A minibinder against a Bacteroidota CRISPR-associated protein

The starting design is a 72-residue minibinder that lays a strand and a helix against its target, a CRISPR-associated protein from Bacteroidota. All structures here are modelled, and every effect on binding is computed rather than measured.

Target sequence: MLINLSNHPFSSWPENQQQAAIKQYGEVTDLPFPHIDPSADHDQVLMLAEDHLSKIRKMPPATVHLMGELTFCFILAGLLRKDGIPCVSSTTRREVVMHHNVKTAVFEFVKFRPYY

Starting design: MRKRLIFTVEVPEELQEAFDREFDRLLDFAQANFEDVMKSEEYWEEFRPVAEARMAELEEKFGVEIEMERIQ

A model of the two together, with the target as the first chain:
């Protein structure tokens, strides 16, 4: 099972990224990414990360797909690691090729990468 | 069926080094937005005019034509 904790529900993911998640993790469940107040201090973000850890602990055992605001993701990944909960992110390839003075730059989803 | 964001441009050989330095900034912008652009039509509609404006600045400066395509 994969818990999608990111800014986009699983239903909105590109089909190839959806199929990769289903193939690797089976069922996918959304947990909405929280709004991170730009004015929030570290302790406020920590409390929010602890709240989300508590929600994750109440769900069936899963890997967490975590993408979004950097400070929240960093803190929550640390908490998940302490609890032995696997955490991953999506990776993107930037590929640039040149052929007869024509430059083509392509961006695409590659895989899920562990935080740890 | 790979889902992609693609930029294509023909650049005269003598301009390539100078163009690449500025084109890399456009690509950095695209990379930072890739997940959102591929997952949200609302985000695509906000992203597209900004990307096109940056493309237009490069096009005018270097006399080139940049094409952008999102494949879903």

The binder's first strand pairs with a target strand, forming backbone hydrogen bonds from Leu5, Phe7, Val9 and the adjoining Val11 to target Phe107, Ala105, Lys103 and Asn101. Its first helix runs alongside, gathering Leu27, Ala30, Gln31 and Phe34 around target Phe107, while Asp20 and Asp28 form salt bridges with target Lys103 and Arg94. The far end of this helix and the binder's N-terminal loop meet the region from target His8 to Gln17.

1. The first mutant combines M1G and E45R. Binder Met1 grazes target Asn16, and Glu45, in the second helix, has no stable contact with the target. After these edits, the binder is predicted to gain affinity over the starting design, and both are carried forward. Neither new residue holds a contact with the target, although binder Asp24 gains a backbone hydrogen bond to target Arg94. The effect may be indirect and cannot be assigned to either edit alone.

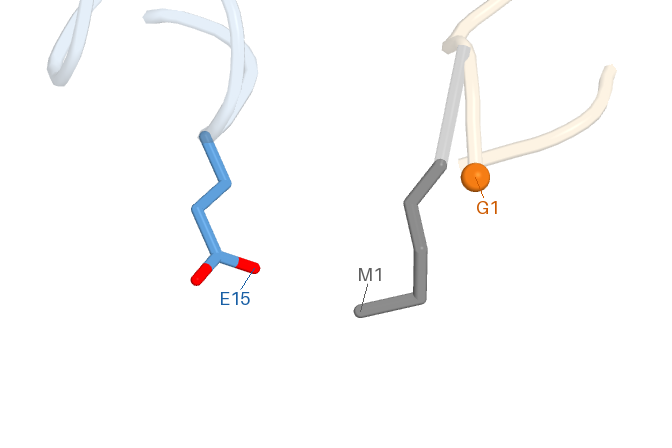
M1G near target Glu15, with the old side chain in gray, the new residue in orange and the target's residues in blue. These views use one predicted model apiece and draw its polar contacts as dashes; the text follows the consensus of the predictions, so the two can differ.

2. F7W enlarges a binder strand residue that pairs with the backbone of target Ala105 and rests against Phe107. When binding is modelled, this mutant binds much less strongly than the best design so far. No reliable bound arrangement emerges. The fused rings of tryptophan may be too bulky to fit beside the paired strands.

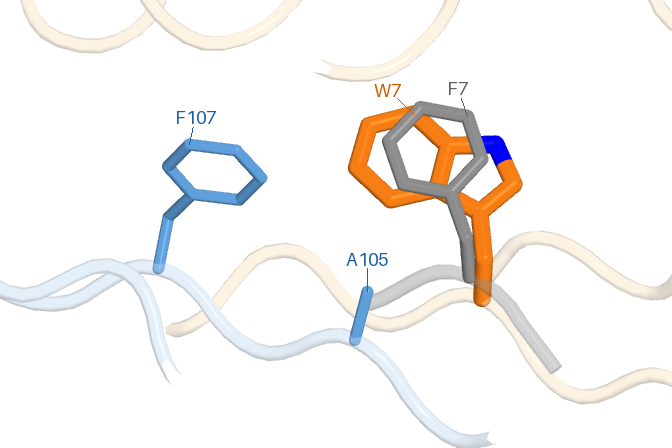
F7W with target Ala105 and Phe107.

3. F23V and A30W alter the binder's first helix, where Phe23 lies against target Lys103 and Ala105, and Ala30 against Phe107. Predicted binding strength seems far lower than for the best design so far. The binder cannot be placed with confidence. Valine could leave a cavity and tryptophan could crowd target Phe107, but this mutant does not separate the two effects.

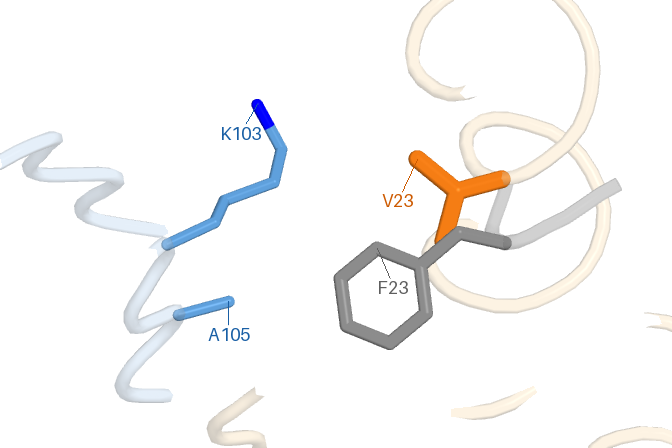
F23V with target Lys103 and Ala105.

4. K3D and K39D reverse two charges on the binder. Lys3, in the N-terminal loop, touches target Pro14 and Asn16. Lys39, in the first helix, lies against target His8, Trp13 and Pro14 and has a backbone hydrogen bond to Ser12. With the best design so far as the baseline, the pair sharply lowers predicted affinity. The modelled complex is too uncertain to read. Short, acidic side chains may fail to replace the packing of lysine, though the share of each edit is unknown.

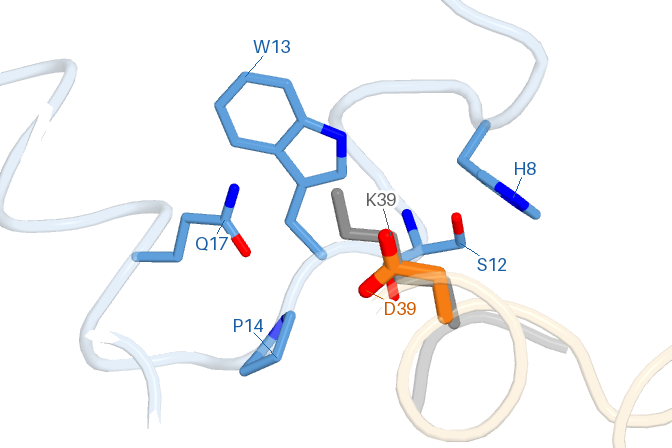
K39D with target His8, Ser12, Trp13, Pro14 and Gln17.

5. E35D shortens an acidic side chain in the binder's first helix which, in the best design so far, rests on target Met67. The edit improves predicted affinity and is carried forward. Asp35 still touches Met67, while binder Asp24 loses its backbone hydrogen bond to target Arg94. The shorter acid may fit more comfortably, but the contacts do not explain the gain.

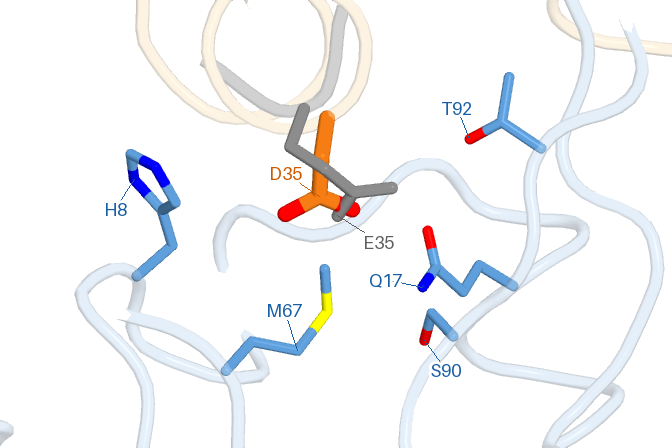
E35D with target His8, Gln17, Met67, Ser90 and Thr92.

6. V9E puts a charge on the binder's first strand, where Val9 pairs with the backbone of target Lys103. In its presence, modelled binding appears greatly diminished. No dependable complex is obtained. Glutamate favors strands less than valine does and is costly to bury, so it may unsettle the strand or its packing within the binder.

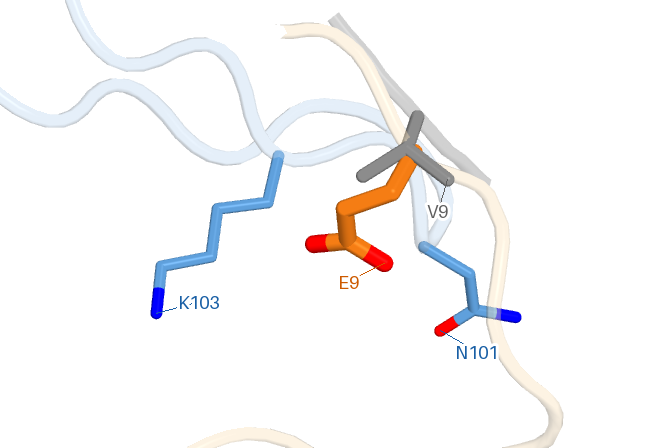
V9E with target Asn101 and Lys103.

7. D20A removes the carboxylate in the binder's first helix that forms a salt bridge with target Lys103. After this edit, the binder is expected to show about the same affinity as the best design so far, and Asp20 is retained. Ala20 only brushes the lysine. The bridge probably contributes little on balance, as is common where water competes for both charges.

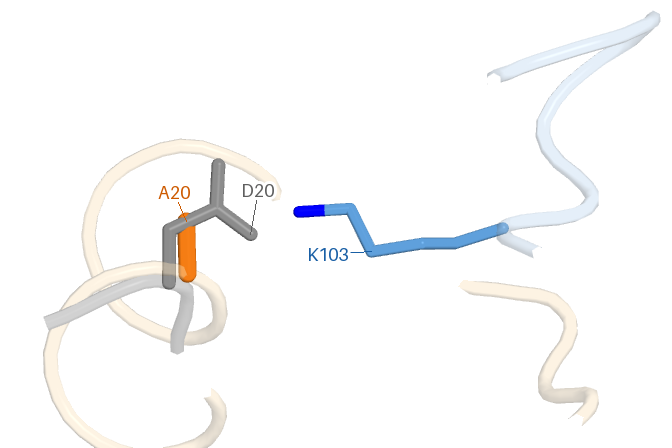
D20A with target Lys103.

8. K3G removes the binder loop side chain that touches target Pro14 and Asn16. This mutant is computed to bind more strongly than the best design so far, and the edit is carried forward. Gly3 makes a backbone hydrogen bond to target Asn16, binder Gly1 gains backbone hydrogen bonds to target Glu15 and Asn16, and binder Arg2 settles against Asn16. The flexibility of glycine plausibly lets the whole terminus lie closer to the target helix.

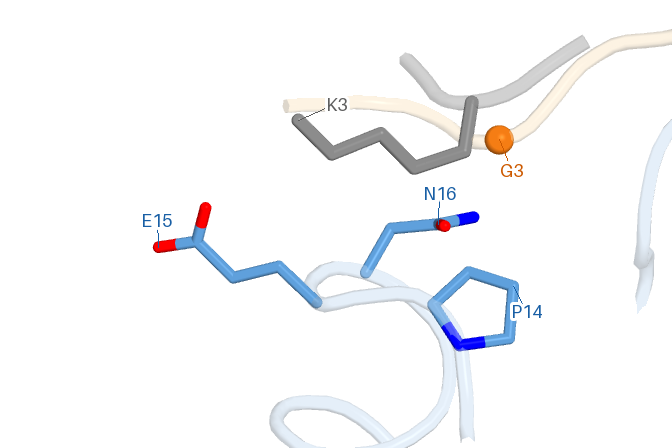
K3G with target Pro14, Glu15 and Asn16.

9. R2K exchanges one basic residue for another in the same loop, where binder Arg2 now rests on target Asn16. Predicted binding strength seems roughly level with the best design so far, and the edit is set aside. Lys2 keeps that contact and adds a salt bridge to target Glu108, but target Arg94 loses its bridge to binder Asp24 and its packing with Gln31. These changes may offset one another.

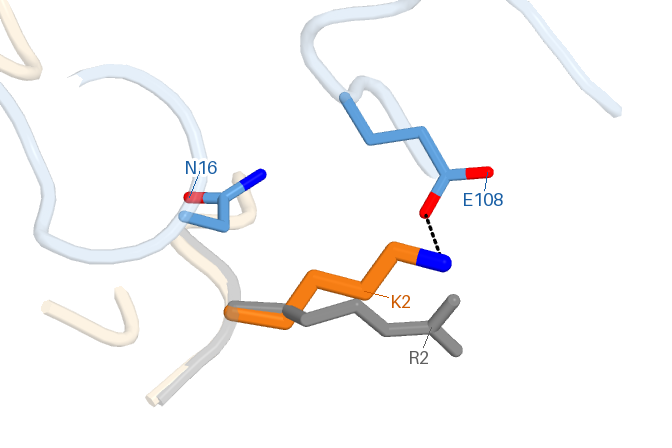
R2K with target Asn16 and Glu108.

10. D35P places proline at the binder helix position that touches target Met67. Relative to the best design so far, it lowers predicted affinity. Pro35 still meets Met67 and binder Arg4 gains a salt bridge to target Glu108, but binder Asp36 no longer packs against target His8. Proline lacks the amide hydrogen used in helical bonding, and a local distortion could displace its neighbor.

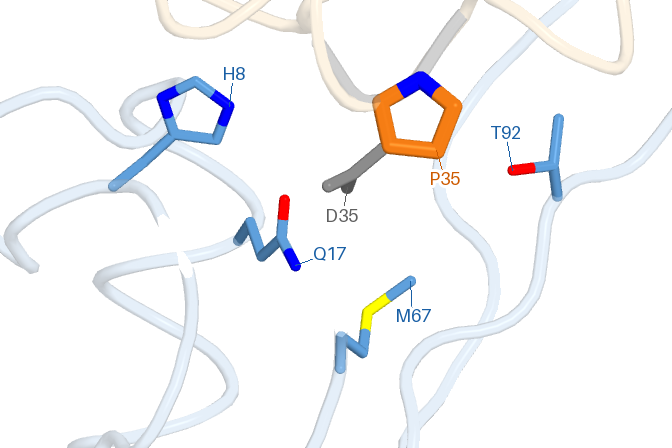
D35P with target His8, Gln17, Met67 and Thr92.

11. V9A trims the binder strand residue paired with target Lys103. The edit leaves predicted affinity essentially as it is and is not kept. Ala9 preserves the backbone hydrogen bond. Read beside V9E, this suggests that the full bulk of valine is dispensable and that the trouble with glutamate lies in its charge or length.

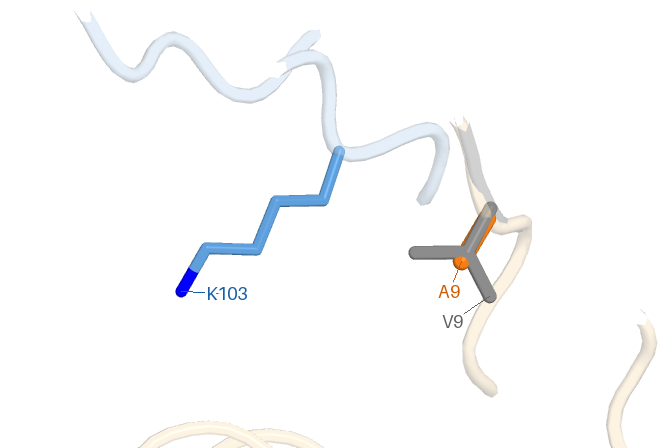
V9A with target Lys103.

12. K39A cuts back the binder lysine that spans target His8, Trp13 and Pro14 and hydrogen-bonds to Ser12. With alanine present, modelled binding appears diminished against the best design so far. Ala39 touches His8 and Ser12 but loses the hydrogen bond and its reach to Trp13 and Pro14. Binder Met38 now meets Pro14, apparently without making up for the long lysine side chain.

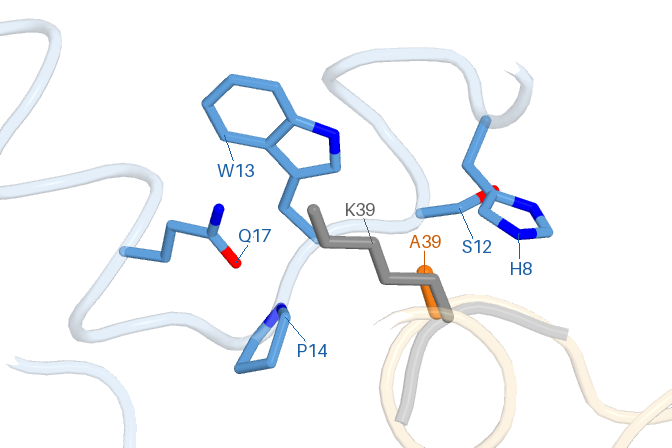
K39A with target His8, Ser12, Trp13, Pro14 and Gln17.

13. D24I and A30W both fall in the binder's first helix. In the best design so far, Asp24 holds target Arg94 through a salt bridge and a backbone hydrogen bond, and Ala30 sits against target Phe107. After these edits, the binder is predicted to show a large loss in affinity. Both new residues only graze their partners. Binder Phe23 leaves target Lys103 and the N-terminal contacts rearrange, while binder Arg4 and Phe7 gain contacts with target Glu108 and Ala105. Since A30W also occurs in mutant 3, crowding near Phe107 is a reasonable suspicion, but neither mutant isolates it.

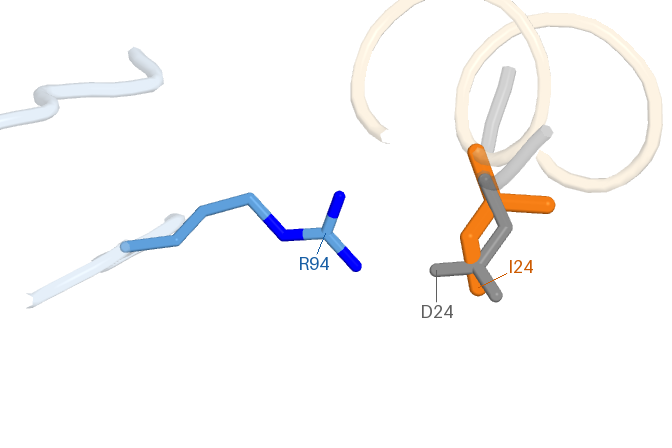
D24I with target Arg94.

14. Q16L is combined with K39A. In the binder's first helix, Gln16 touches target Met98 and hydrogen-bonds to Asn101, while Lys39 meets target His8, Ser12, Trp13 and Pro14. As modelled, the mutant binds less strongly than the best design so far. Leu16 stays on Met98 without the hydrogen bond, and Ala39 and Met38 behave as in mutant 12. K39A alone gives a similar predicted loss, so there is no sign that leucine either offsets it or adds much to it.

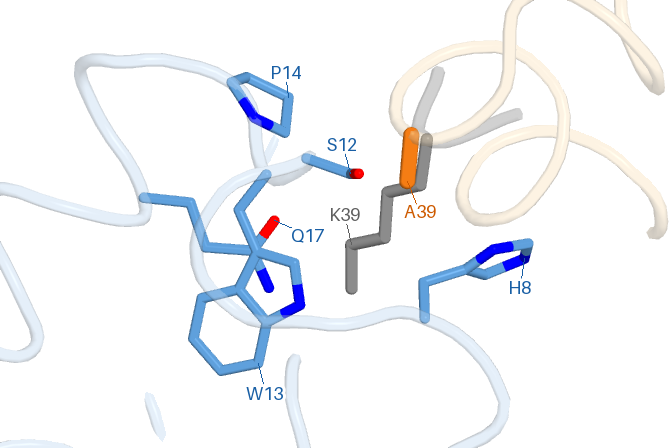
K39A in the double mutant, with target His8, Ser12, Trp13, Pro14 and Gln17.

15. K39I substitutes a branched hydrocarbon for the binder lysine that contacts target His8, Ser12, Trp13 and Pro14. Computed binding strength seems far lower than for the best design so far. Ile39 keeps His8, Trp13 and the hydrogen bond to Ser12 but loses Pro14, and binder Gly1, Arg2 and Gly3 lose their contacts with target Asn16. Branching close to the backbone may disturb the nearby terminus, which would explain why isoleucine fares worse than alanine although both remove the charge.

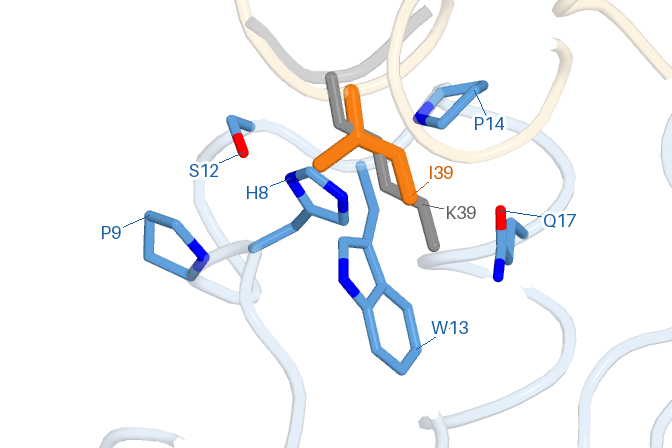
K39I with target His8, Pro9, Ser12, Trp13, Pro14 and Gln17.

16. E13R reverses a charge early in the binder's first helix, where Glu13 has only a glancing contact with target Asn101. Against the best design so far, it keeps predicted affinity near baseline and is not adopted. Arg13 is just as loosely engaged, so the position is probably too peripheral for its charge to matter.

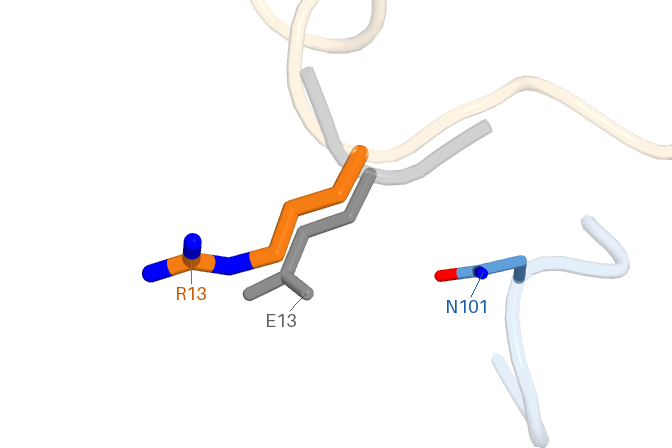
E13R with target Asn101.

17. D24E lengthens the binder helix residue that has a salt bridge and a backbone hydrogen bond to target Arg94. The edit leaves expected affinity about where it is in the best design so far, and Asp24 stays. Glu24 keeps the bridge, and a backbone hydrogen bond to Arg94 now comes from binder Leu27 instead. The flexible arginine seems able to accommodate either acid.

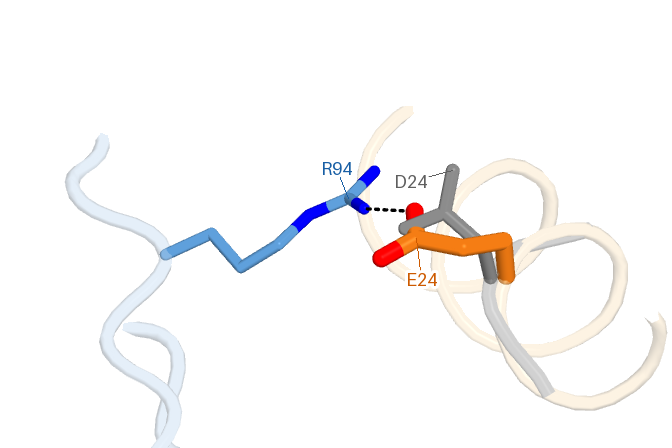
D24E with target Arg94.

18. F7Y adds a hydroxyl to the binder strand residue that pairs with target Ala105 and leans on Phe107. In its presence, modelled binding appears largely unaffected, and the best design so far stands. Tyr7 keeps both contacts, while target Arg94 loses its salt bridge to binder Asp24 and gains a backbone hydrogen bond with Leu27. The contrast with F7W suggests room for a single aromatic ring but not a fused pair.

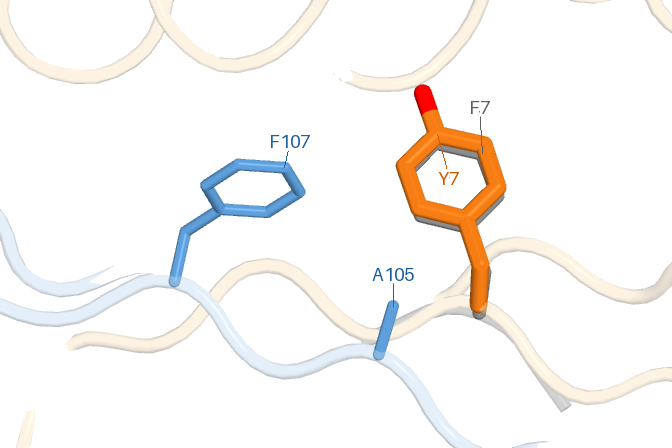
F7Y with target Ala105 and Phe107.

The best design overall is mutant 8, which carries M1G, K3G, E35D and E45R. Its interface is modelled with confidence, and it is predicted to bind far better than the starting design.

Final design: GRGRLIFTVEVPEELQEAFDREFDRLLDFAQANFDDVMKSEEYWREFRPVAEARMAELEEKFGVEIEMERIQ

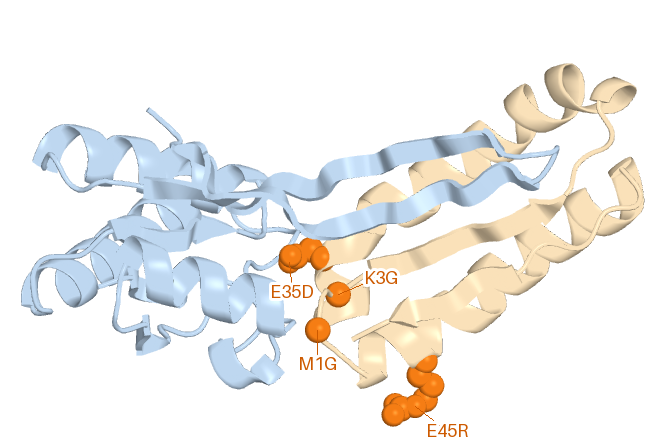
The whole final complex, with the target in pale blue, the binder in pale orange and the side chains that differ from the start as orange spheres.

Against this target, the predictions favor a binder that pairs its backbone with the stretch from Asn101 to Phe107 and surrounds target Phe107 with Leu5, Phe7, Leu27, Ala30, Gln31 and Phe34. Binder position 7 suits phenylalanine or tyrosine but not tryptophan, and position 9 suits a small nonpolar residue but not glutamate. Keeping Phe23 large and Ala30 small is prudent, though that evidence comes from paired edits. Several charged binder positions are more forgiving: 2 accepts lysine, 13 arginine, 20 alanine, and 24 either acid opposite target Arg94.

At the other end of the interface, the predictions favor lysine at binder position 39, reaching across target His8, Trp13 and Pro14, and aspartate at 35 beside target Met67. They also favor a flexible N-terminus, with glycine at 3, whose backbone can hydrogen-bond to target Glu15 and Asn16. They weigh against proline at 35, alanine or isoleucine at 39, and aspartate at 3 and 39 together.